Side-chain changes in a nanobody directed at a Flavobacteriaceae plasmid stabilization protein

A tryptophan on one of the target's helices was the most distinctive residue of the site, its broad ring flanked by tyrosines and aliphatic side chains, with acidic residues nearby. The target was a plasmid stabilization protein from Flavobacteriaceae, or possibly one domain of it. All structures, and every gain, loss or tie in binding described here, were computed rather than measured.

Target sequence: MEEQSSYLVEITSKAEQYYWSLLVHLYENHSIESANKKSDEIIALAMSLNVNPQRGSLEEDLAHFNKEFRSLIYRITKRKTVKIIYLIDELTNKVYVTDFFATLMNPDRKKKRS

Starting nanobody sequence: QVQLQESGGGSVQAGGSLTLSCAASGYTKDIYLMGWFRQAPGKENEGVAAIFVRSGSTTYADSVKGRFTISRDNAKDTVYLRMNSLKPEDTAIYYCASINLDRRRLRAVHYWGQGTQVTVSS

The two are predicted to dock like this:
């Protein structure tokens, strides 16, 4: 790679609603201090996609939308993770975060959200 | 730093209305979302409503949909929670919260107000 592009990260309105639902879940299941830290770390991880967004794993379950979805994983606990699901638009140097998906809460919901 | 100040709490009979305000001051240009949480005695902290500053999108807990409305006055960095058709179950301390997001430094910080009491009597 001769030059590393910087991207503008945009969180879609639907992803924002999923992020809020995740916040509510965190406060229901963790201390206030832990939920604050986890929620802040999750959104900061999404914003880190401004550099090297190709590092995320391909989401083959979403391939039927004719778009190359990728994800980063944030670990809430040993058994609970959040996938930050996104698309890269190389023509505009933008990353669109489309979902914050908790993997133990609703796996079938991921297939319908794109 | 951001400071959040709630106001507008009080006592009201069931079926009544109240409007809460949350004024943000200090370094407010990085606010990403503002929202309301509530906590009743012996219960967990419950998310009530939120507004995303840039997009204007809003979201609500199922328990308050159709009764509560969140809005923002962009000129004043103030968020309002209009609460109609209040029920005794809405009795709680209501906390304003913000998440501030520094996109250049990849940092997020949570701020909380001191809370305002809402009491709904039957």
């Amino acid at each position: 790679m001769e030059e590393q592009s910087s991207y503008l990260v945009e969180i879609t309105s639907k992803a924002e609603q999923y992020y809020w639902s995740l916040l509510v879940h965190l406060y229901e299941n963790h201390s206030i201090e832990s939920a604050n830290k986890k929620s802040d770390e999750i959104i900061a991880l999404a914003m880190s996609l401004n550099v090297n967004p190709q590092r995320g794993s391909l989401e083959e379950d979403l391939a039927h939308f004719n778009k190359e979805f990728r994800s980063l994983i944030y670990r809430i606990t040993k058994r609970k993770t959040v996938k930050i699901i996104y698309l890269i638009d190389e023509l505009t140097n933008k990353v669109y975060v489309t979902d914050f998906f908790a993997t133990l809460m609703n796996p079938d919901r991921k297939k319908k959200r794109s | 730093q951001v400071q959040l100040q709630e106001s507008g709490g009080g006592s009201v009979q069931a079926g009544g209305s109240l409007t809460l305000s949350c004024a943000a001051s200090g370094y407010t240009k990085d606010i990403y979302l503002m929202g309301w949480f509530r906590q009743a005695p012996g219960k967990e902290n419950e998310g009530v409503a939120a507004i995303f500053v840039r997009s204007g999108s809003t979201t609500y807990a199922d328990s308050v949909k159709g009764r509560f409305t969140i809005s923002r006055d962009n000129a004043k960095d103030t968020v309002y929670l209009r609460m109609n058709s209040l029920k005794p179950e809405d009795t709680a301390i209501y906390y304003c919260a913000s998440i501030n997001l520094d996109r250049r430094r990849l940092r997020a910080v949570h701020y909380w107000g001191q809370g305002t009491q809402v009491t709904v009597s039957s």

Residues were numbered sequentially along each chain, not by an antibody scheme, and all mutations were in the nanobody. Each variant was made from, and compared with, the working design, which was initially the starting sequence.

The first variant combined A50→F and S55→L in CDR2, where A50 lay against the tryptophan, target W20, and S55 hydrogen-bonded to target E16. Benchmarked against the working design, it ranked far lower for predicted binding. No reliable complex emerged. Phenylalanine may have crowded W20, and leucine could not replace the serine's hydrogen bond.

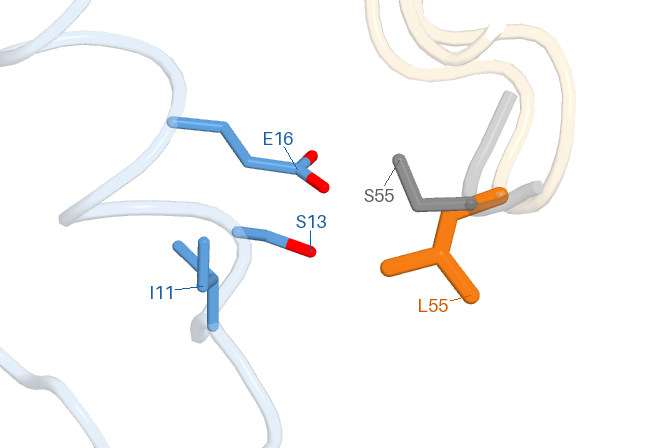
S55→L near target I11, S13 and E16, with the variant overlaid on the earlier pose and the old side chain gray, the new one orange and target residues blue. Only one of the repeated predictions is pictured each time, with dashes for its possible hydrogen bonds; the description keeps to bonds found in a majority of the models.

In CDR3, L106→W, A108→Y and H110→I came together. L106 had touched target M47 and S48, A108 had touched target D40, and H110 had contacted target N36 and hydrogen-bonded to Y27 and D40. In their presence, modelled binding appeared greatly diminished. The nanobody could not be placed with confidence, perhaps because added bulk coincided with the loss of a polar side chain.

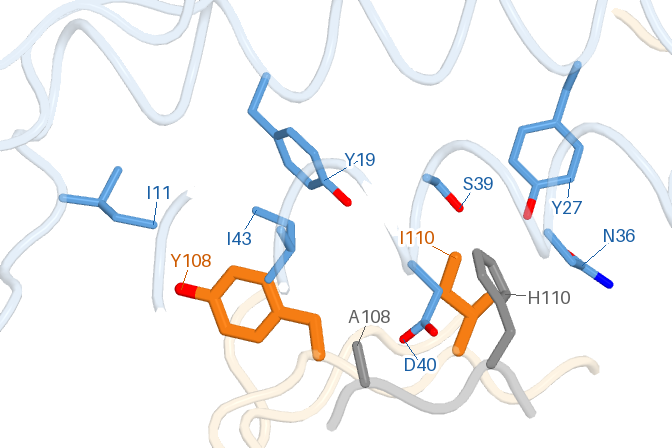
H110→I and A108→Y near target Y27, N36, D40 and I43.

S55→W and S57→N replaced the serine bonded to target E16 and another that only grazed it. Predicted affinity declined relative to the working design. W55 and N57 hydrogen-bonded to the target backbone at I11 and S13, respectively, which apparently did not compensate for losing the bond to E16.

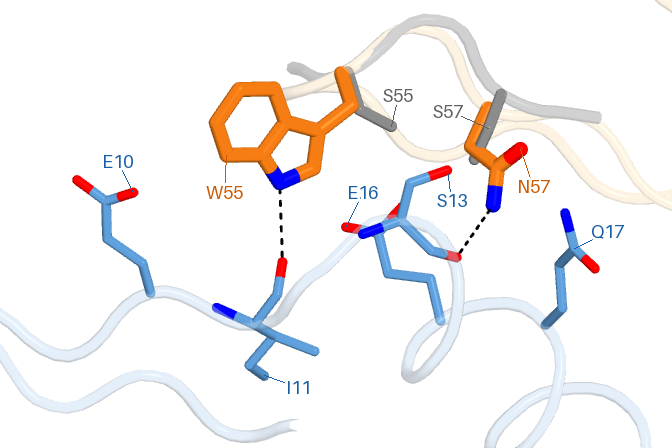
S55→W and S57→N near target I11, S13 and E16.

F52→I and T58→S altered CDR2, where F52 rested against target E16 and T58 brushed target Q17. There was reason to expect much weaker binding from this pair. The model gave no dependable arrangement, though a branched isoleucine would plausibly cover the helix less well than a flat ring.

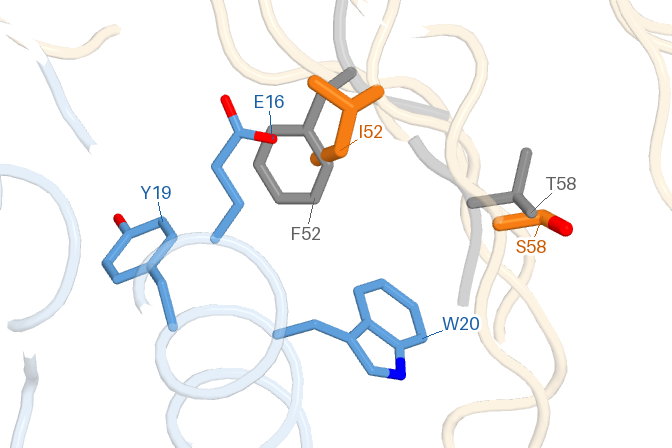
F52→I and T58→S near target E16, Y19 and W20.

The next variant carried Y32→T, F52→N and S57→R. Y32, in CDR1, had lain against target Y19 and I43, while F52 and, marginally, S57 had touched target E16. It ranked far below the working design for computed binding, and its placement was uncertain. Exchanging two aromatic rings for small polar groups probably removed too much contact surface.

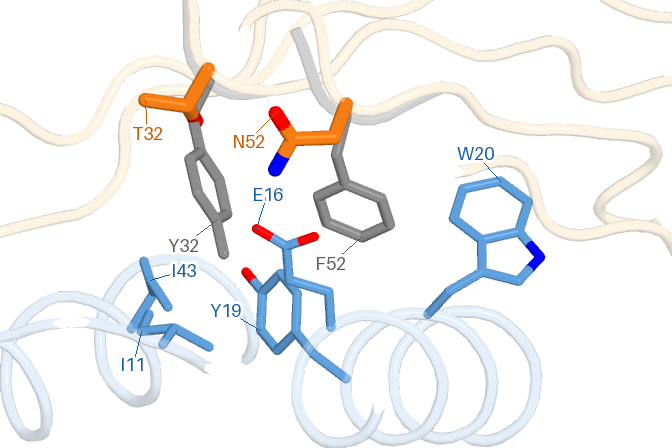
Y32→T and F52→N near target E16, Y19 and I43, with the variant overlaid on the earlier pose.

F52→L was paired with L106→R, changing the ring beside target E16 and the leucine beside target M47 and S48. With these mutations, predicted binding appeared sharply reduced, and no trustworthy complex formed. Leucine may have been a poor substitute for the ring, or arginine a poor partner for methionine.

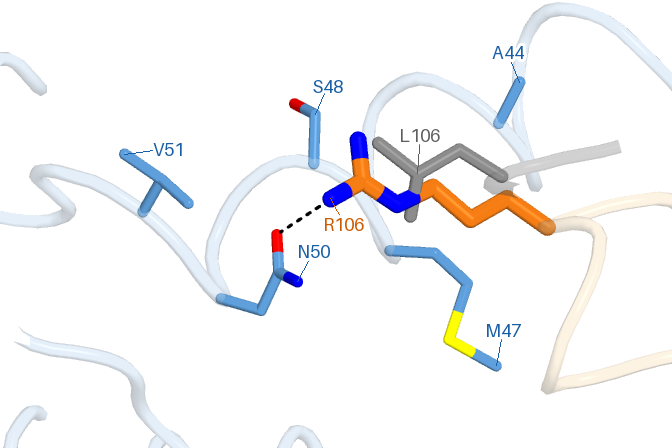
L106→R near target A44, M47 and S48.

L33→D, A50→L and F52→S changed the residues contacting target Y19, W20 and E16, respectively. Modelled affinity fell far below that of the working design. The binding geometry was unresolved, but a charge beside an aromatic patch, extra bulk at W20 and loss of the ring could each have contributed.

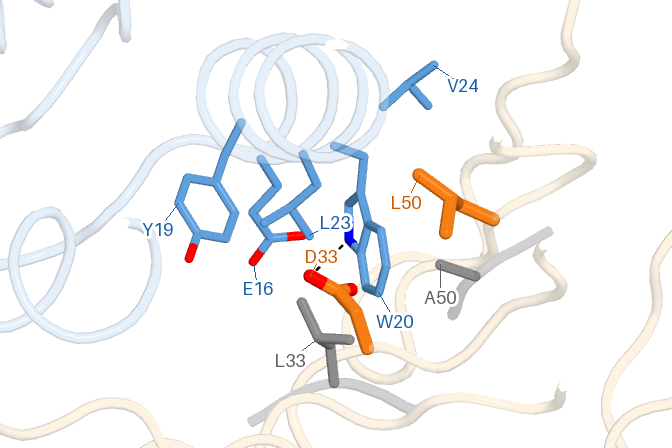
L33→D and A50→L near target Y19, W20 and L23.

Y32→V, L101→G and H110→K were then combined. Y32 had touched target Y19 and I43, CDR3 residue L101 had touched target I43 and M47, and H110 had bonded to target Y27 and D40. The combination was expected to make binding much weaker, and it yielded no credible complex. Shrinking both residues over I43 probably left hydrophobic surface uncovered, whatever lysine might have offered D40.

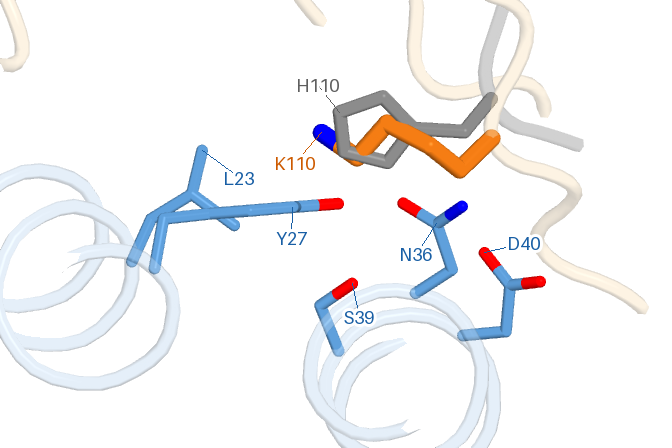
H110→K near target Y27, N36 and D40.

Y32→W and A108→G changed the tyrosine against target Y19 and I43 and the alanine against target D40. Set against the working design, this variant ranked higher for predicted binding and took its place. W32 kept the tyrosine's contacts, reached target I11 and E16, and hydrogen-bonded to E16, while G108 only skimmed D40 and I43. Nanobody F52 gained contact with target W20, although L101 drew back from target I43 and L106 from target S48. The indole, offering both a broad face and a hydrogen-bond donor, was a plausible source of the gain, but its effect was not separated from the glycine's.

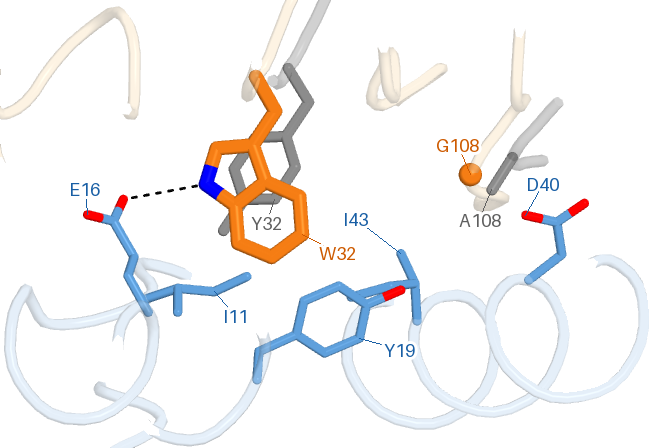
Y32→W and A108→G near target I11, E16, Y19, D40 and I43.

F52→Y and R54→H followed in CDR2. F52 now spanned target E16 and W20, whereas R54 had no consistent target contact. In their presence, computed binding appeared diminished. Y52 stayed against E16 and hydrogen-bonded to its backbone but lost W20; H54 remained unengaged, and nanobody L101 regained target I43. Satisfying the hydroxyl may have drawn the ring away from the tryptophan.

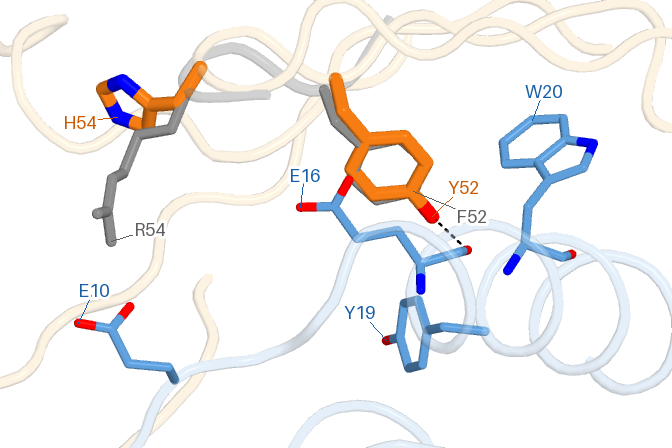
F52→Y and R54→H near target E16, Y19 and W20.

L101→Y and G108→Y replaced CDR3 residues that lightly touched target I11 and I43, and target D40 and I43, respectively. Predicted affinity dropped relative to the working design. Y101 found no lasting partner, while Y108 settled against target I43 and M47. Nanobody R103 and L106 both lost M47, and R103 lost its hydrogen bond to the backbone of target V9, suggesting that the added rings displaced the loop.

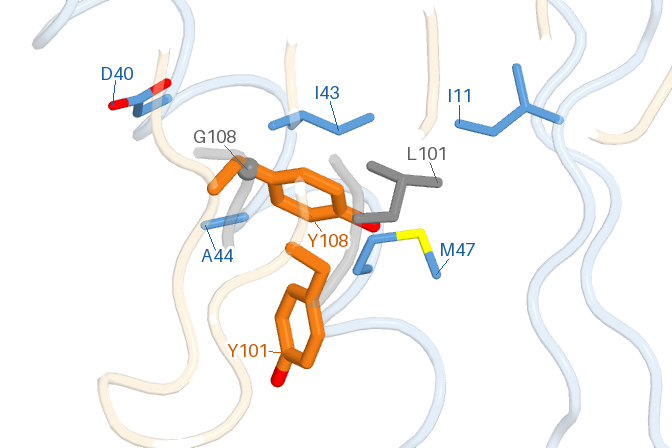
G108→Y and L101→Y near target I11, I43 and M47.

S55→Y and G108→H replaced the serine bonded to target E16 and the glycine near target D40 and I43. There was reason to expect weaker binding. Y55 lay along target T12, S13 and E16, bonding to the I11 backbone instead of E16. H108 hydrogen-bonded to target Y19 and D40 and touched S39 and I43. However, nanobody L33 and I99 lost Y19, and nanobody H110 lost its bond to D40, so the new contacts seemed to come at the expense of established ones.

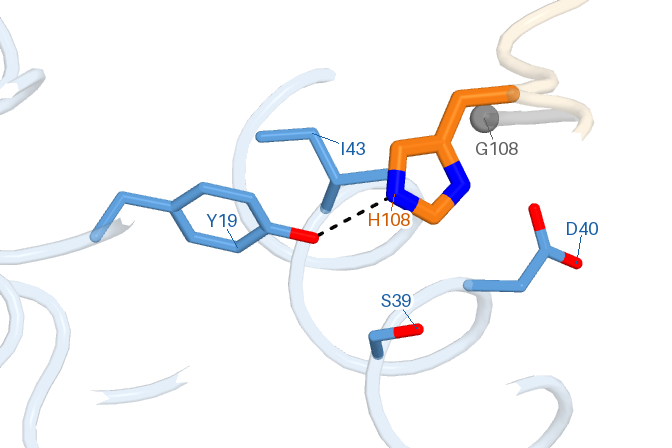
G108→H near target Y19, S39, D40 and I43.

R54→N, R103→Q and G108→T altered the unengaged R54, the arginine contacting target M47 and the V9 backbone, and the glycine near target D40 and I43. This variant ranked about equally with the working design for predicted binding and was not adopted. N54 and Q103 made no persistent contacts. T108 touched I43 and bonded to D40 through both side chain and backbone, and nanobody R107 formed a salt bridge with D40. These gains may have offset the loss of R103's contacts, along with those of nanobody W32, I99 and H110 to target E16, Y19 and D40, respectively.

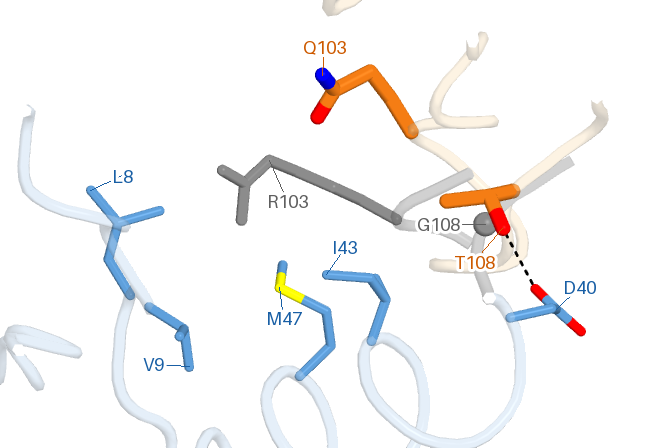
G108→T and R103→Q near target V9, D40, I43 and M47.

F52→Y was tried again with S55→G, changing the ring against target E16 and W20 and the serine bonded to E16. With this pair, modelled binding appeared greatly diminished. Y52 again bonded to the E16 backbone and lost W20, and G55 held no contact, although nanobody L101 and H110 settled against target I43 and D40. The steeper decline than with F52→Y and R54→H suggested that the serine's hydrogen bond mattered.

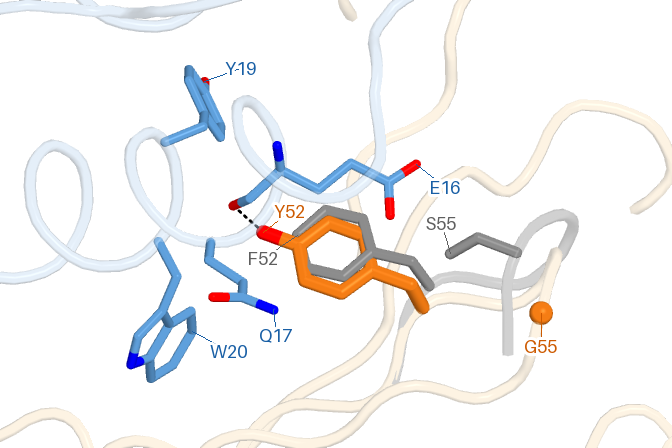
F52→Y and S55→G near target E16, Q17 and W20.

L33→M in CDR1 was combined with V109→S and H110→S in CDR3. In the working design, L33 touched target Y19 and W20, V109 grazed target D40, and H110 touched target N36 and S39 and bonded to S39 and D40. Predicted affinity improved, and this variant became the working design. M33 lay against target W20 and L23. Both serines bonded to D40 through their backbones, and S110 added a side-chain bond while retaining N36. Nanobody framework residue W112 gained a bond to target Y27 and contact with target I32, though I99 lost target Y19 and R103 lost target M47. Flexible methionine may have suited the hydrophobic patch, and the serines may have let the backbone approach D40, but no mutation was tested alone.

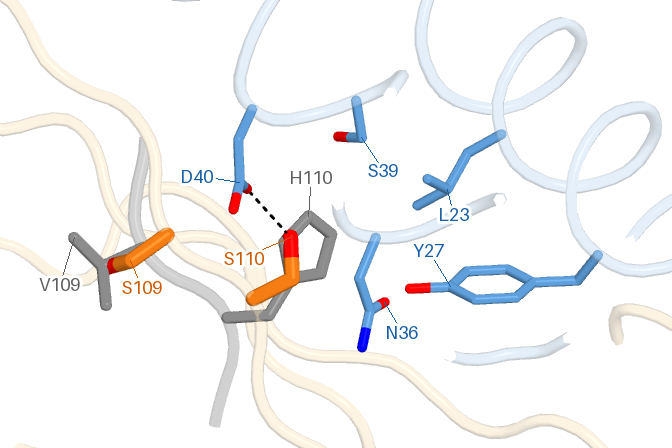
H110→S and V109→S near target Y27, N36, S39 and D40.

L106→P and S110→H changed the leucine against target M47 and N50 and the serine engaging target N36 and D40. Binding was expected to be about as strong as before, and the working design was kept. P106 touched target M47 and S48, while H110 hydrogen-bonded to N36 and D40 and preserved the backbone bond to D40. Nanobody S57 switched its bond from target Q17 to E16, W112 switched from target Y27 to N36, and F37 lost target V24. The tie suggested that the backbone bond mattered more than the choice between serine and histidine.

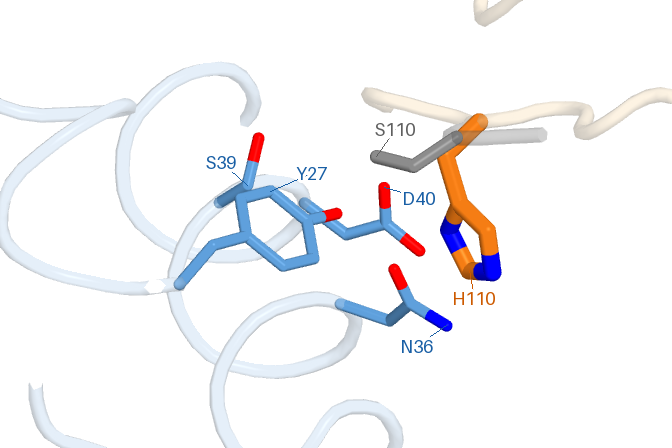
S110→H near target Y27, N36, S39 and D40.

The best design overall carried Y32→W, L33→M, A108→G, V109→S and H110→S. It ranked far above the starting nanobody for predicted binding, with a confidently modelled interface.

Final nanobody sequence: QVQLQESGGGSVQAGGSLTLSCAASGYTKDIWMMGWFRQAPGKENEGVAAIFVRSGSTTYADSVKGRFTISRDNAKDTVYLRMNSLKPEDTAIYYCASINLDRRRLRGSSYWGQGTQVTVSS

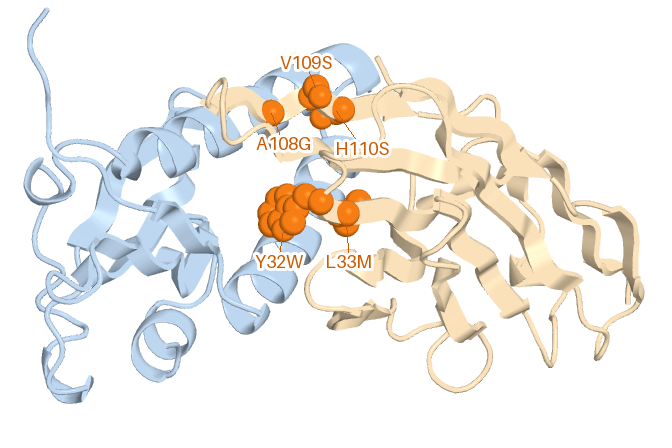
The final complex, with the target pale blue, the nanobody pale orange and side chains differing from the start shown as orange spheres.

The predictions favored hydrophobic cover for target W20, L23 and Y27, supplied by nanobody M33, F37, A50, F52, I99 and W112, and for target I43 and M47, supplied by nanobody L101 and L106. They favored a large aromatic at nanobody position 32, where tryptophan bridged target I11, Y19 and I43 and bonded to E16. The target's polar residues were served by small hydrogen-bonding groups: nanobody S55 at E16, S57 and T59 at Q17, and the backbone of positions 109 and 110 at D40, with serine or histidine accommodated at 110.

The predictions disfavored every variant that replaced nanobody F52 or S55, enlarged A50, shrank position 32, or put an aromatic ring at position 108, where glycine appeared in an improved variant and threonine in a neutral one. Because mutations always came in groups, these preferences remained inferences, but new contacts repeatedly failed to improve predicted binding when established ones were lost around target E16, W20 or M47.